The target is a PAP2 family protein from Alcanivoracaceae.

Target sequence: MLIQAGDFISSNARYVAHAHAAAHKDIDGTLQLILANHAGRWTKAWLKDEVQRGRPDGTDQRSFPSGHTMKASVPAWYVTERYGWREGWPYHVGAAVAGAARVEQKRHYAEDVIGTHLLAWGVTRLVTGRDGAPPPVGVTVERGVRLHFFGAF

Starting binder: VEEEEEERRRRRRIRLINRILVITLFDLFPSIKKVRDHGGHDGHDAIDDIFADLFELIILILLYIIVSR

Backbone model:
Amino acid sequence: MLIQAGDFISSNARYVAHAHAAAHKDIDGTLQLILANHAGRWTKAWLKDEVQRGRPDGTDQRSFPSGHTMKASVPAWYVTERYGWREGWPYHVGAAVAGAARVEQKRHYAEDVIGTHLLAWGVTRLVTGRDGAPPPVGVTVERGVRLHFFGAF
Amino acid sequence: VEEEEEERRRRRRIRLINRILVITLFDLFPSIKKVRDHGGHDGHDAIDDIFADLFELIILILLYIIVSR
């Protein structure tokens, strides 16, 4: 039951978040969600190769970060960052279920799941703006003046 | 003034759509290779990623049409 629920959430949370953005008729938000999902996938892949943590079940060295948790956590943080906690909190419950399922399967440690959720927050925040305010994606302060110019982005 | 702001927003959205399209296509290629070469658990995650990439391509095409009007 838990494992099936976790797998369903991990595979489908992004689609639910897209439906959420569509209900808001949020073109910019939809584009940000797509970016967030790709950024999460890149970060996960890169860190799995760099960290090489052994899984609890001993099958390989790709325990951190949790892929299933990342797939659920990015949509959760997207909705929270873009539309607020009141709309986002059910997605975080879903991410917790997805993470718990992976721990139950011995595919990840609890700390992998927690760390992945926090990592998703950092990744998502880089590409997501609150409604009406664009994120400072790729922003580096150089002489100050150019920052305001890109902030209208 | 209002028309100029709308046109700037439209151009920004189109540029972003194009950049995301390139990103999506770039990520689709390794996912297909992974399914073809590995299968198993690695193939399962890659299949999820392929479906997501195809979904995103459809969304990007629809948004391009809407924004271009």

All structures and binding effects described here are computed predictions, and experiments might show something different.

## Variant 1

The predicted effect of R19F+I20L+H41E+D48E on the starting binder is positive. Arg19 and His41 have no stable partners, whereas Phe19 meets target Val139 and Glu41 forms salt bridges with target Arg102 and Arg107. Leu20 adds target Leu35 to its neighbours Leu31 and Ile34, and Glu48 preserves the links to target Ser11 and Lys71. Both nonpolar contact and charge pairing may contribute. This design becomes the parent, the basis for further replacements.

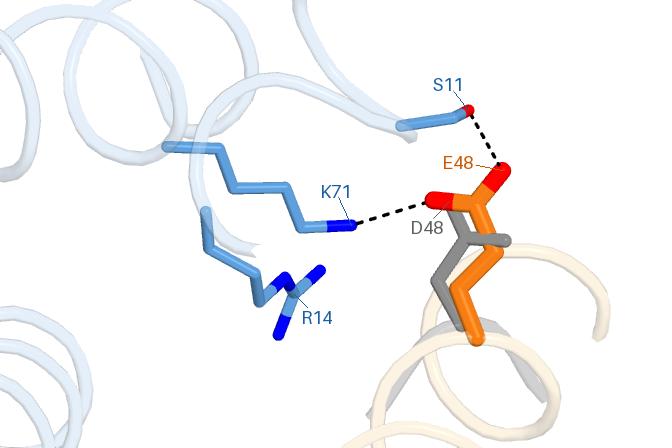
D48E, with the old side chain in gray, the new one in orange, and target Ser11, Arg14 and Lys71 in blue. In every panel, a dashed line is a polar contact in that particular model; the discussion ignores those that don't recur across predictions.

## Variant 2

With R15I+F55H, the modelled interaction is essentially unchanged. His55 lies against target Tyr15 and His18 as phenylalanine does, suggesting that another flat ring can serve here. Ile15 gives up only a glancing contact with target Val141. The parent is kept.

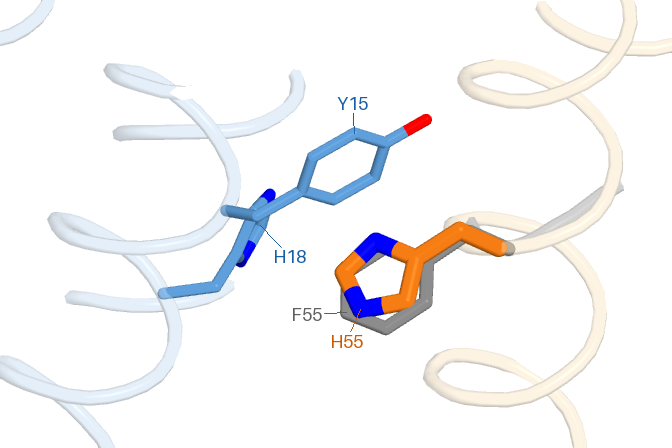
F55H beside target Tyr15 and His18.

## Variant 3

L16M+L25T is expected to enhance affinity. In the binder's first helix, Leu16 reaches target Leu31, while the longer, flexible methionine also reaches Leu35. Position 25 has no lasting target contact before or after. Wider coverage of the nonpolar patch is a plausible cause, though Met16 is not tested alone. Both replacements are carried forward.

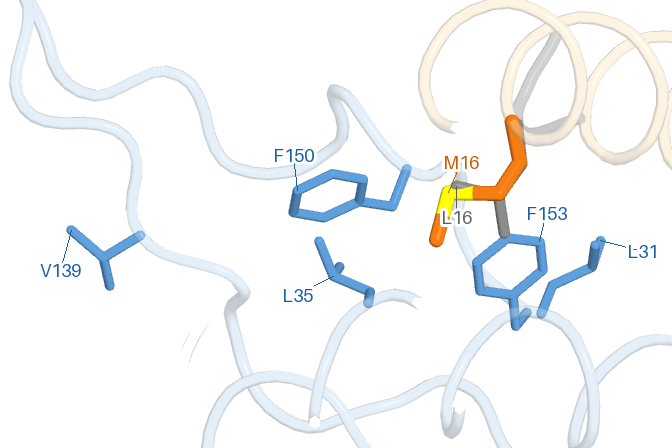
L16M with target Leu31, Leu35, Val139, Phe150 and Phe153.

## Variant 4

The modelled interaction gets weaker with R15G+D49L. Asp49, in the binder's second helix, forms salt bridges with target Arg14, Arg41 and Lys71. Leucine still touches Arg41 but cannot balance this cluster's positive charge, a likely cost. Gly15 only grazes target Val141, but glycine can also destabilize a helix. Neither replacement is kept.

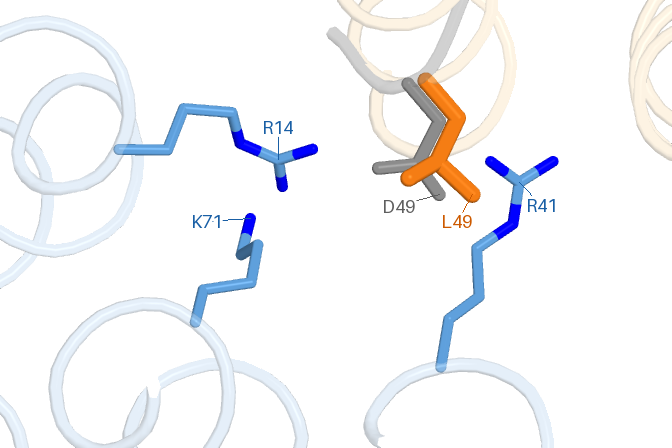
D49L among target Arg14, Arg41 and Lys71.

## Variant 5

F19W+L20F+E48S has a strongly negative predicted effect. Ser48 hydrogen-bonds to target Arg14 but forfeits glutamate's links to Ser11 and Lys71, and Trp19 finds no stable partner. Phe20 retains leucine's neighbours, yet binder Ile23 loses contact with target His38, perhaps because the bulky ring shifts the helix. The parent stands.

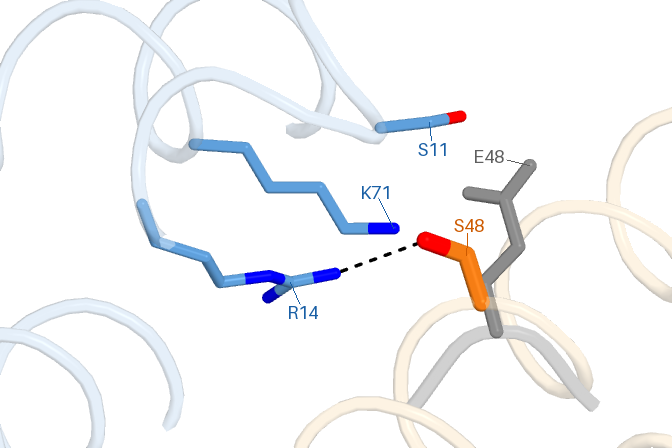
E48S with target Ser11, Arg14 and Lys71.

## Variant 6

L20F+F55Y is expected to reduce affinity sharply. Tyr55 stays against target Tyr15 and His18, but Phe20 loses target Ile34. Binder Met16 separates from target Leu31, and binder Ile23 again from target His38, although binder Phe19 gains nonpolar contacts. Both Phe20 variants fare badly, which suggests a size limit without isolating it. The parent is retained.

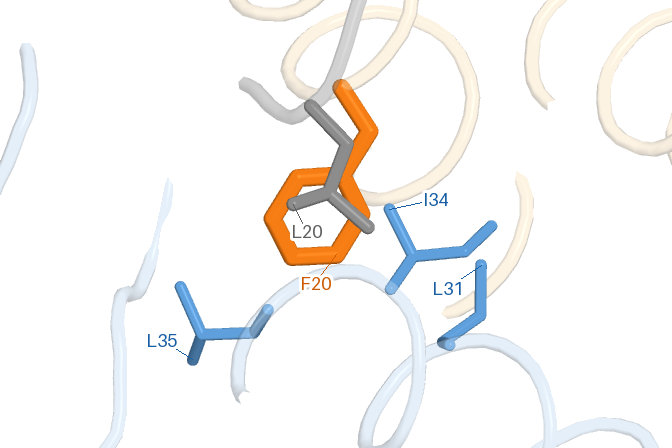
L20F against target Leu31, Ile34 and Leu35.

## Variant 7

With R15E+T24V+V67T, the modelled interaction gets stronger. Val24 resembles threonine in shape and still rests on target His38, but cannot hydrogen-bond to it; binder Asp53 now does so. Glu15 has no firm partner, Thr67 loses valine's contact with target Ile27, and binder Asp27 loses its salt bridge to target Arg41. These mixed changes do not clearly explain the gain. All three replacements join the parent.

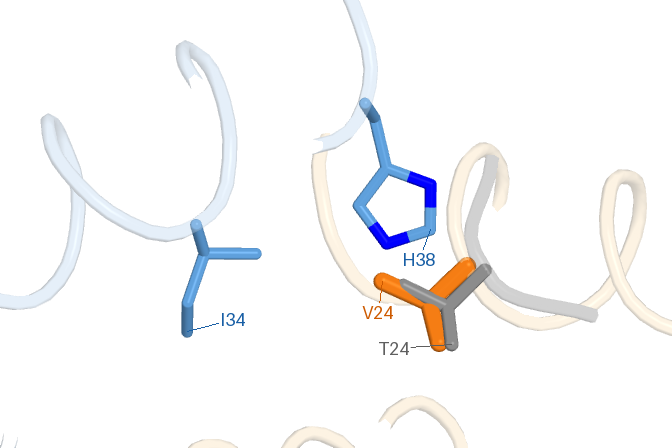
T24V near target Ile34 and His38.

## Variant 8

For E2P+F26H, the predicted effect is positive. Neither first-helix position holds a target contact before or after, so the interface offers no explanation. Proline is often tolerated at the start of a helix, and histidine suits solvent better than phenylalanine, but any benefit to the binder's own fold is conjecture. Both are adopted.

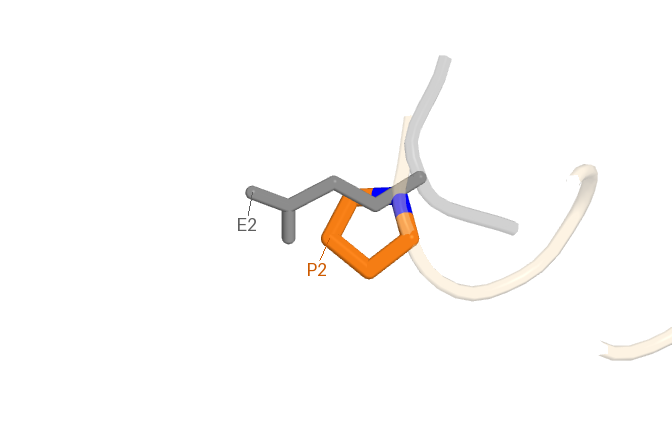
E2P, with no target residue close enough to draw.

## Variant 9

E15D+I17R makes the modelled interaction much weaker. Asp15 touches target Thr140 and Val141 and avoids Glu15's close approach to the like-charged target Glu142, while Arg17 keeps isoleucine's contact with target Leu31. These contacts do not account for the loss, though placing a charge against leucine may be costly. The variant is set aside.

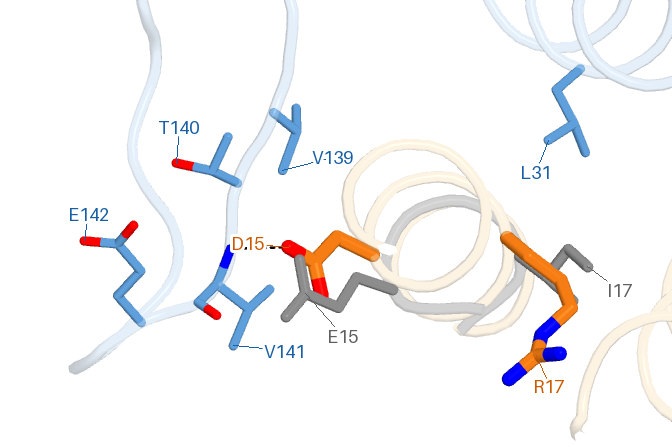
E15D+I17R with target Leu31, Val139, Thr140, Val141 and Glu142.

## Variant 10

D42E alone is expected to enhance affinity. Neither acid engages the target steadily from this second-helix position. Nearby, binder Asp45 gains a hydrogen bond to target His68, while binder Glu48 fits less closely against target Ser11. The benefit therefore seems indirect, possibly reflecting glutamate's greater preference for helices. Glu42 enters the parent.

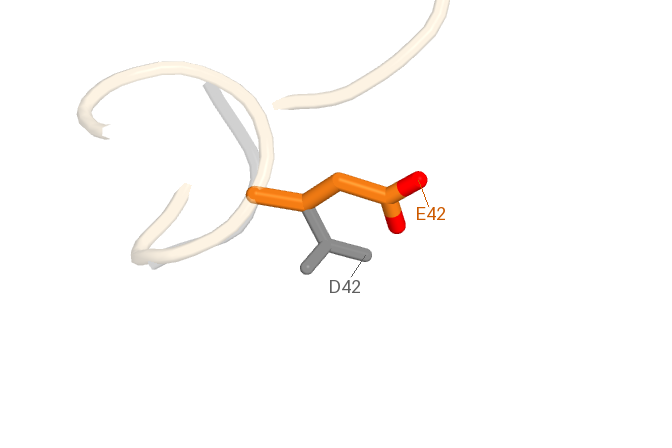
D42E, with no target residue within drawing range.

## Variant 11

The predicted effect of V24Q+D45N+D49E+L63W is strongly negative. Gln24 only brushes target His38, which also loses its hydrogen bond from binder Asp53, and Asn45 gives up the bond to target His68. Glu49 keeps the salt bridges to target Arg14 and Arg41, and Trp63 stays on target Ile27. Disruption around the histidines may matter, but no single replacement can be blamed. None is kept.

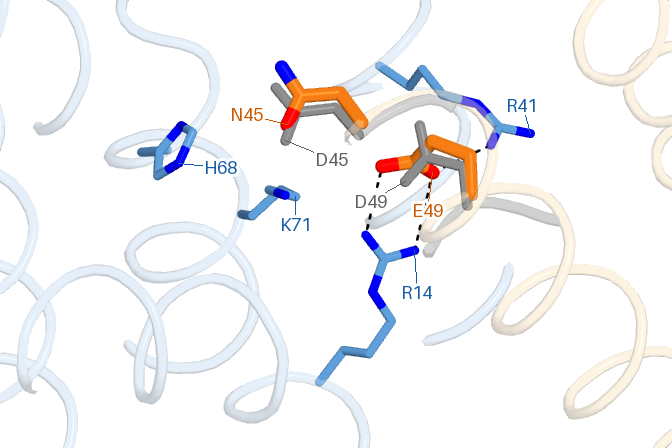
D45N+D49E with target Arg14, Arg41, His68 and Lys71.

## Variant 12

F19I+A52W+F55L+E56T is expected to reduce affinity. Trp52 spreads across target Arg14, Tyr15 and His18, while binder Leu55 and Ile59 lose contact with His18, as though the large ring displaces them. Thr56 still meets target Ile34 but lacks the longer glutamate's hydrogen bond to His38. Ile19 preserves the contact with target Val139. The parent remains in place.

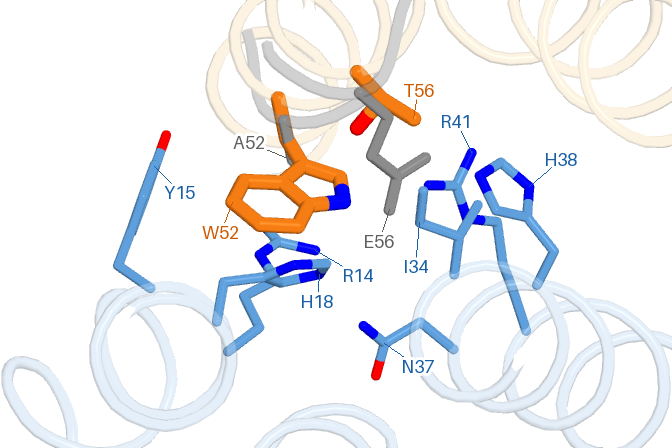
A52W+E56T with target Arg14, Tyr15, His18, Ile34, Asn37, His38 and Arg41.

## Variant 13

R13Q leaves predicted affinity about where it is. Glutamine keeps arginine's contact with target Ile27 and exchanges the salt bridge to target Asp28 for a hydrogen bond. A neutral polar partner thus appears sufficient here. The parent keeps Arg13.

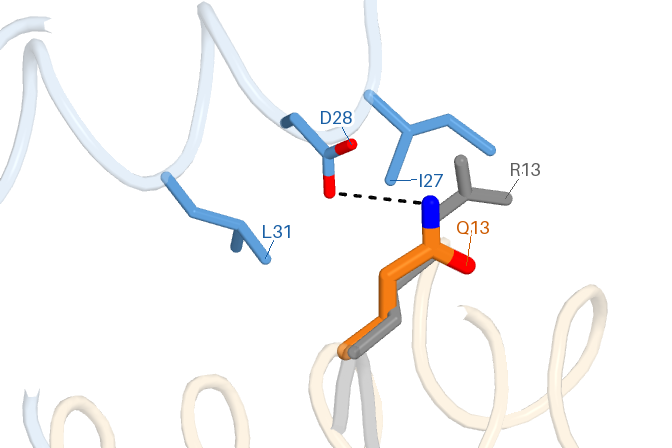
R13Q beside target Ile27, Asp28 and Leu31.

## Variant 14

With E41D+L63F, the modelled interaction gets weaker. Asp41 still pairs with target Arg102 and Arg107, and Phe63 extends from target Ile27 to Thr30 and Leu31. Meanwhile, binder Asp45 trades its hydrogen bond to target His68 for a salt bridge to Lys71. The cause is unclear, but broader contact evidently need not improve a design. Both replacements are dropped.

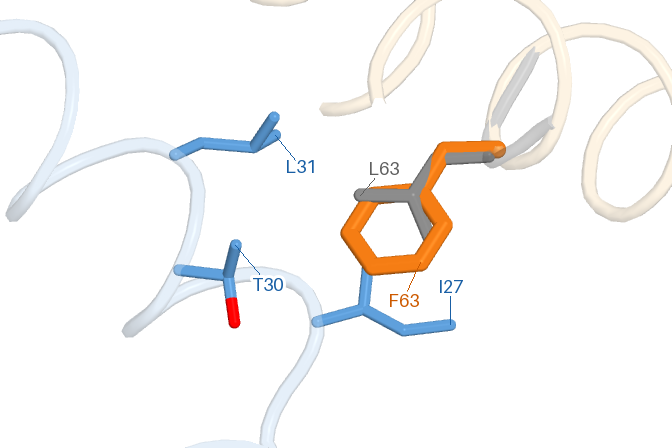
L63F against target Ile27, Thr30 and Leu31.

## Variant 15

The predicted effect of R9N+F19V is roughly neutral. Asn9 loses arginine's salt bridge to target Asp28, and the shorter Val19 no longer holds target Val139. Both contacts seem dispensable, perhaps in part because binder Arg13 also pairs with Asp28. The parent is unchanged.

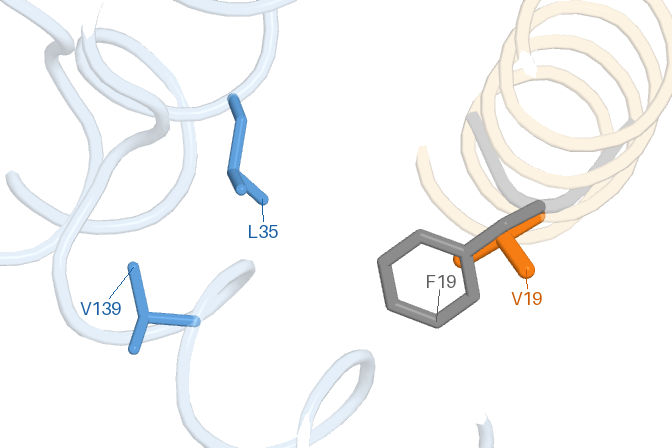
F19V near target Leu35 and Val139.

## Variant 16

R9W+D49Y is expected to reduce affinity. Trp9 loses the salt bridge to target Asp28, a loss tolerated in the previous variant. Tyr49 touches target Arg41 and hydrogen-bonds to Lys44, but surrenders the salt bridges to Arg14 and Arg41; binder Asp45 also exchanges target His68 for Lys71. As with D49L, removing the charge is a likely contributor. The parent is kept.

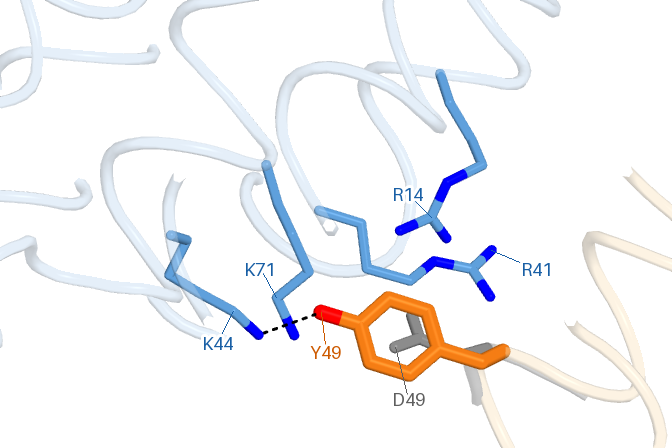
D49Y among target Arg14, Arg41, Lys44 and Lys71.

## The resulting design

Variant 10 is the best overall, with a modelled interaction much stronger than that of the starting binder and a confidently predicted interface. It carries E2P+R15E+L16M+R19F+I20L+T24V+L25T+F26H+H41E+D42E+D48E+V67T.

Final binder: VPEEEEERRRRRRIEMINFLLVIVTHDLFPSIKKVRDHGGEEGHDAIEDIFADLFELIILILLYIITSR

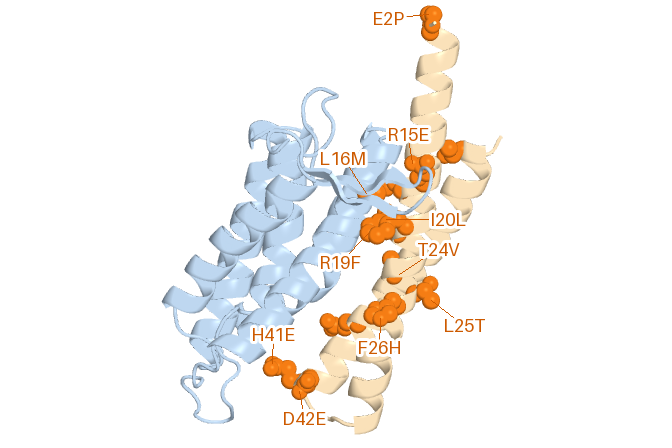
The final complex, with the target in pale blue, the binder in pale orange, and side chains that differ from the start as orange spheres.

The predictions favor medium-sized nonpolar side chains along the target's Ile27, Leu31, Ile34 and Leu35, supplied by binder Met16, Ile17, Leu20, Leu60 and Leu63. Around target His38 and Trp42, they favor compact Ile23 and Val24 on the binder, with hydrogen bonds from its Asp27, Asp53 and Glu56. Target Tyr15 and His18 appear to suit a small residue at binder position 52 beside a ring at 55.

The target's basic residues call for acids on the second helix: binder Glu41 for Arg102 and Arg107, binder Glu48 for Lys71, and binder Asp49 and Asp53 for the Arg14 and Arg41 region. Binder Asp45 adds a hydrogen bond to target His68. Binder positions 9, 13 and 19 tolerate some variation.

The changes to avoid are inferred from combined replacements, so each remains tentative. The predictions disfavor removing the binder's charge at 49, introducing one at 17, replacing its glutamates at 48 and 56 with short neutral residues, and placing bulky aromatic rings at 20, 52 or 63.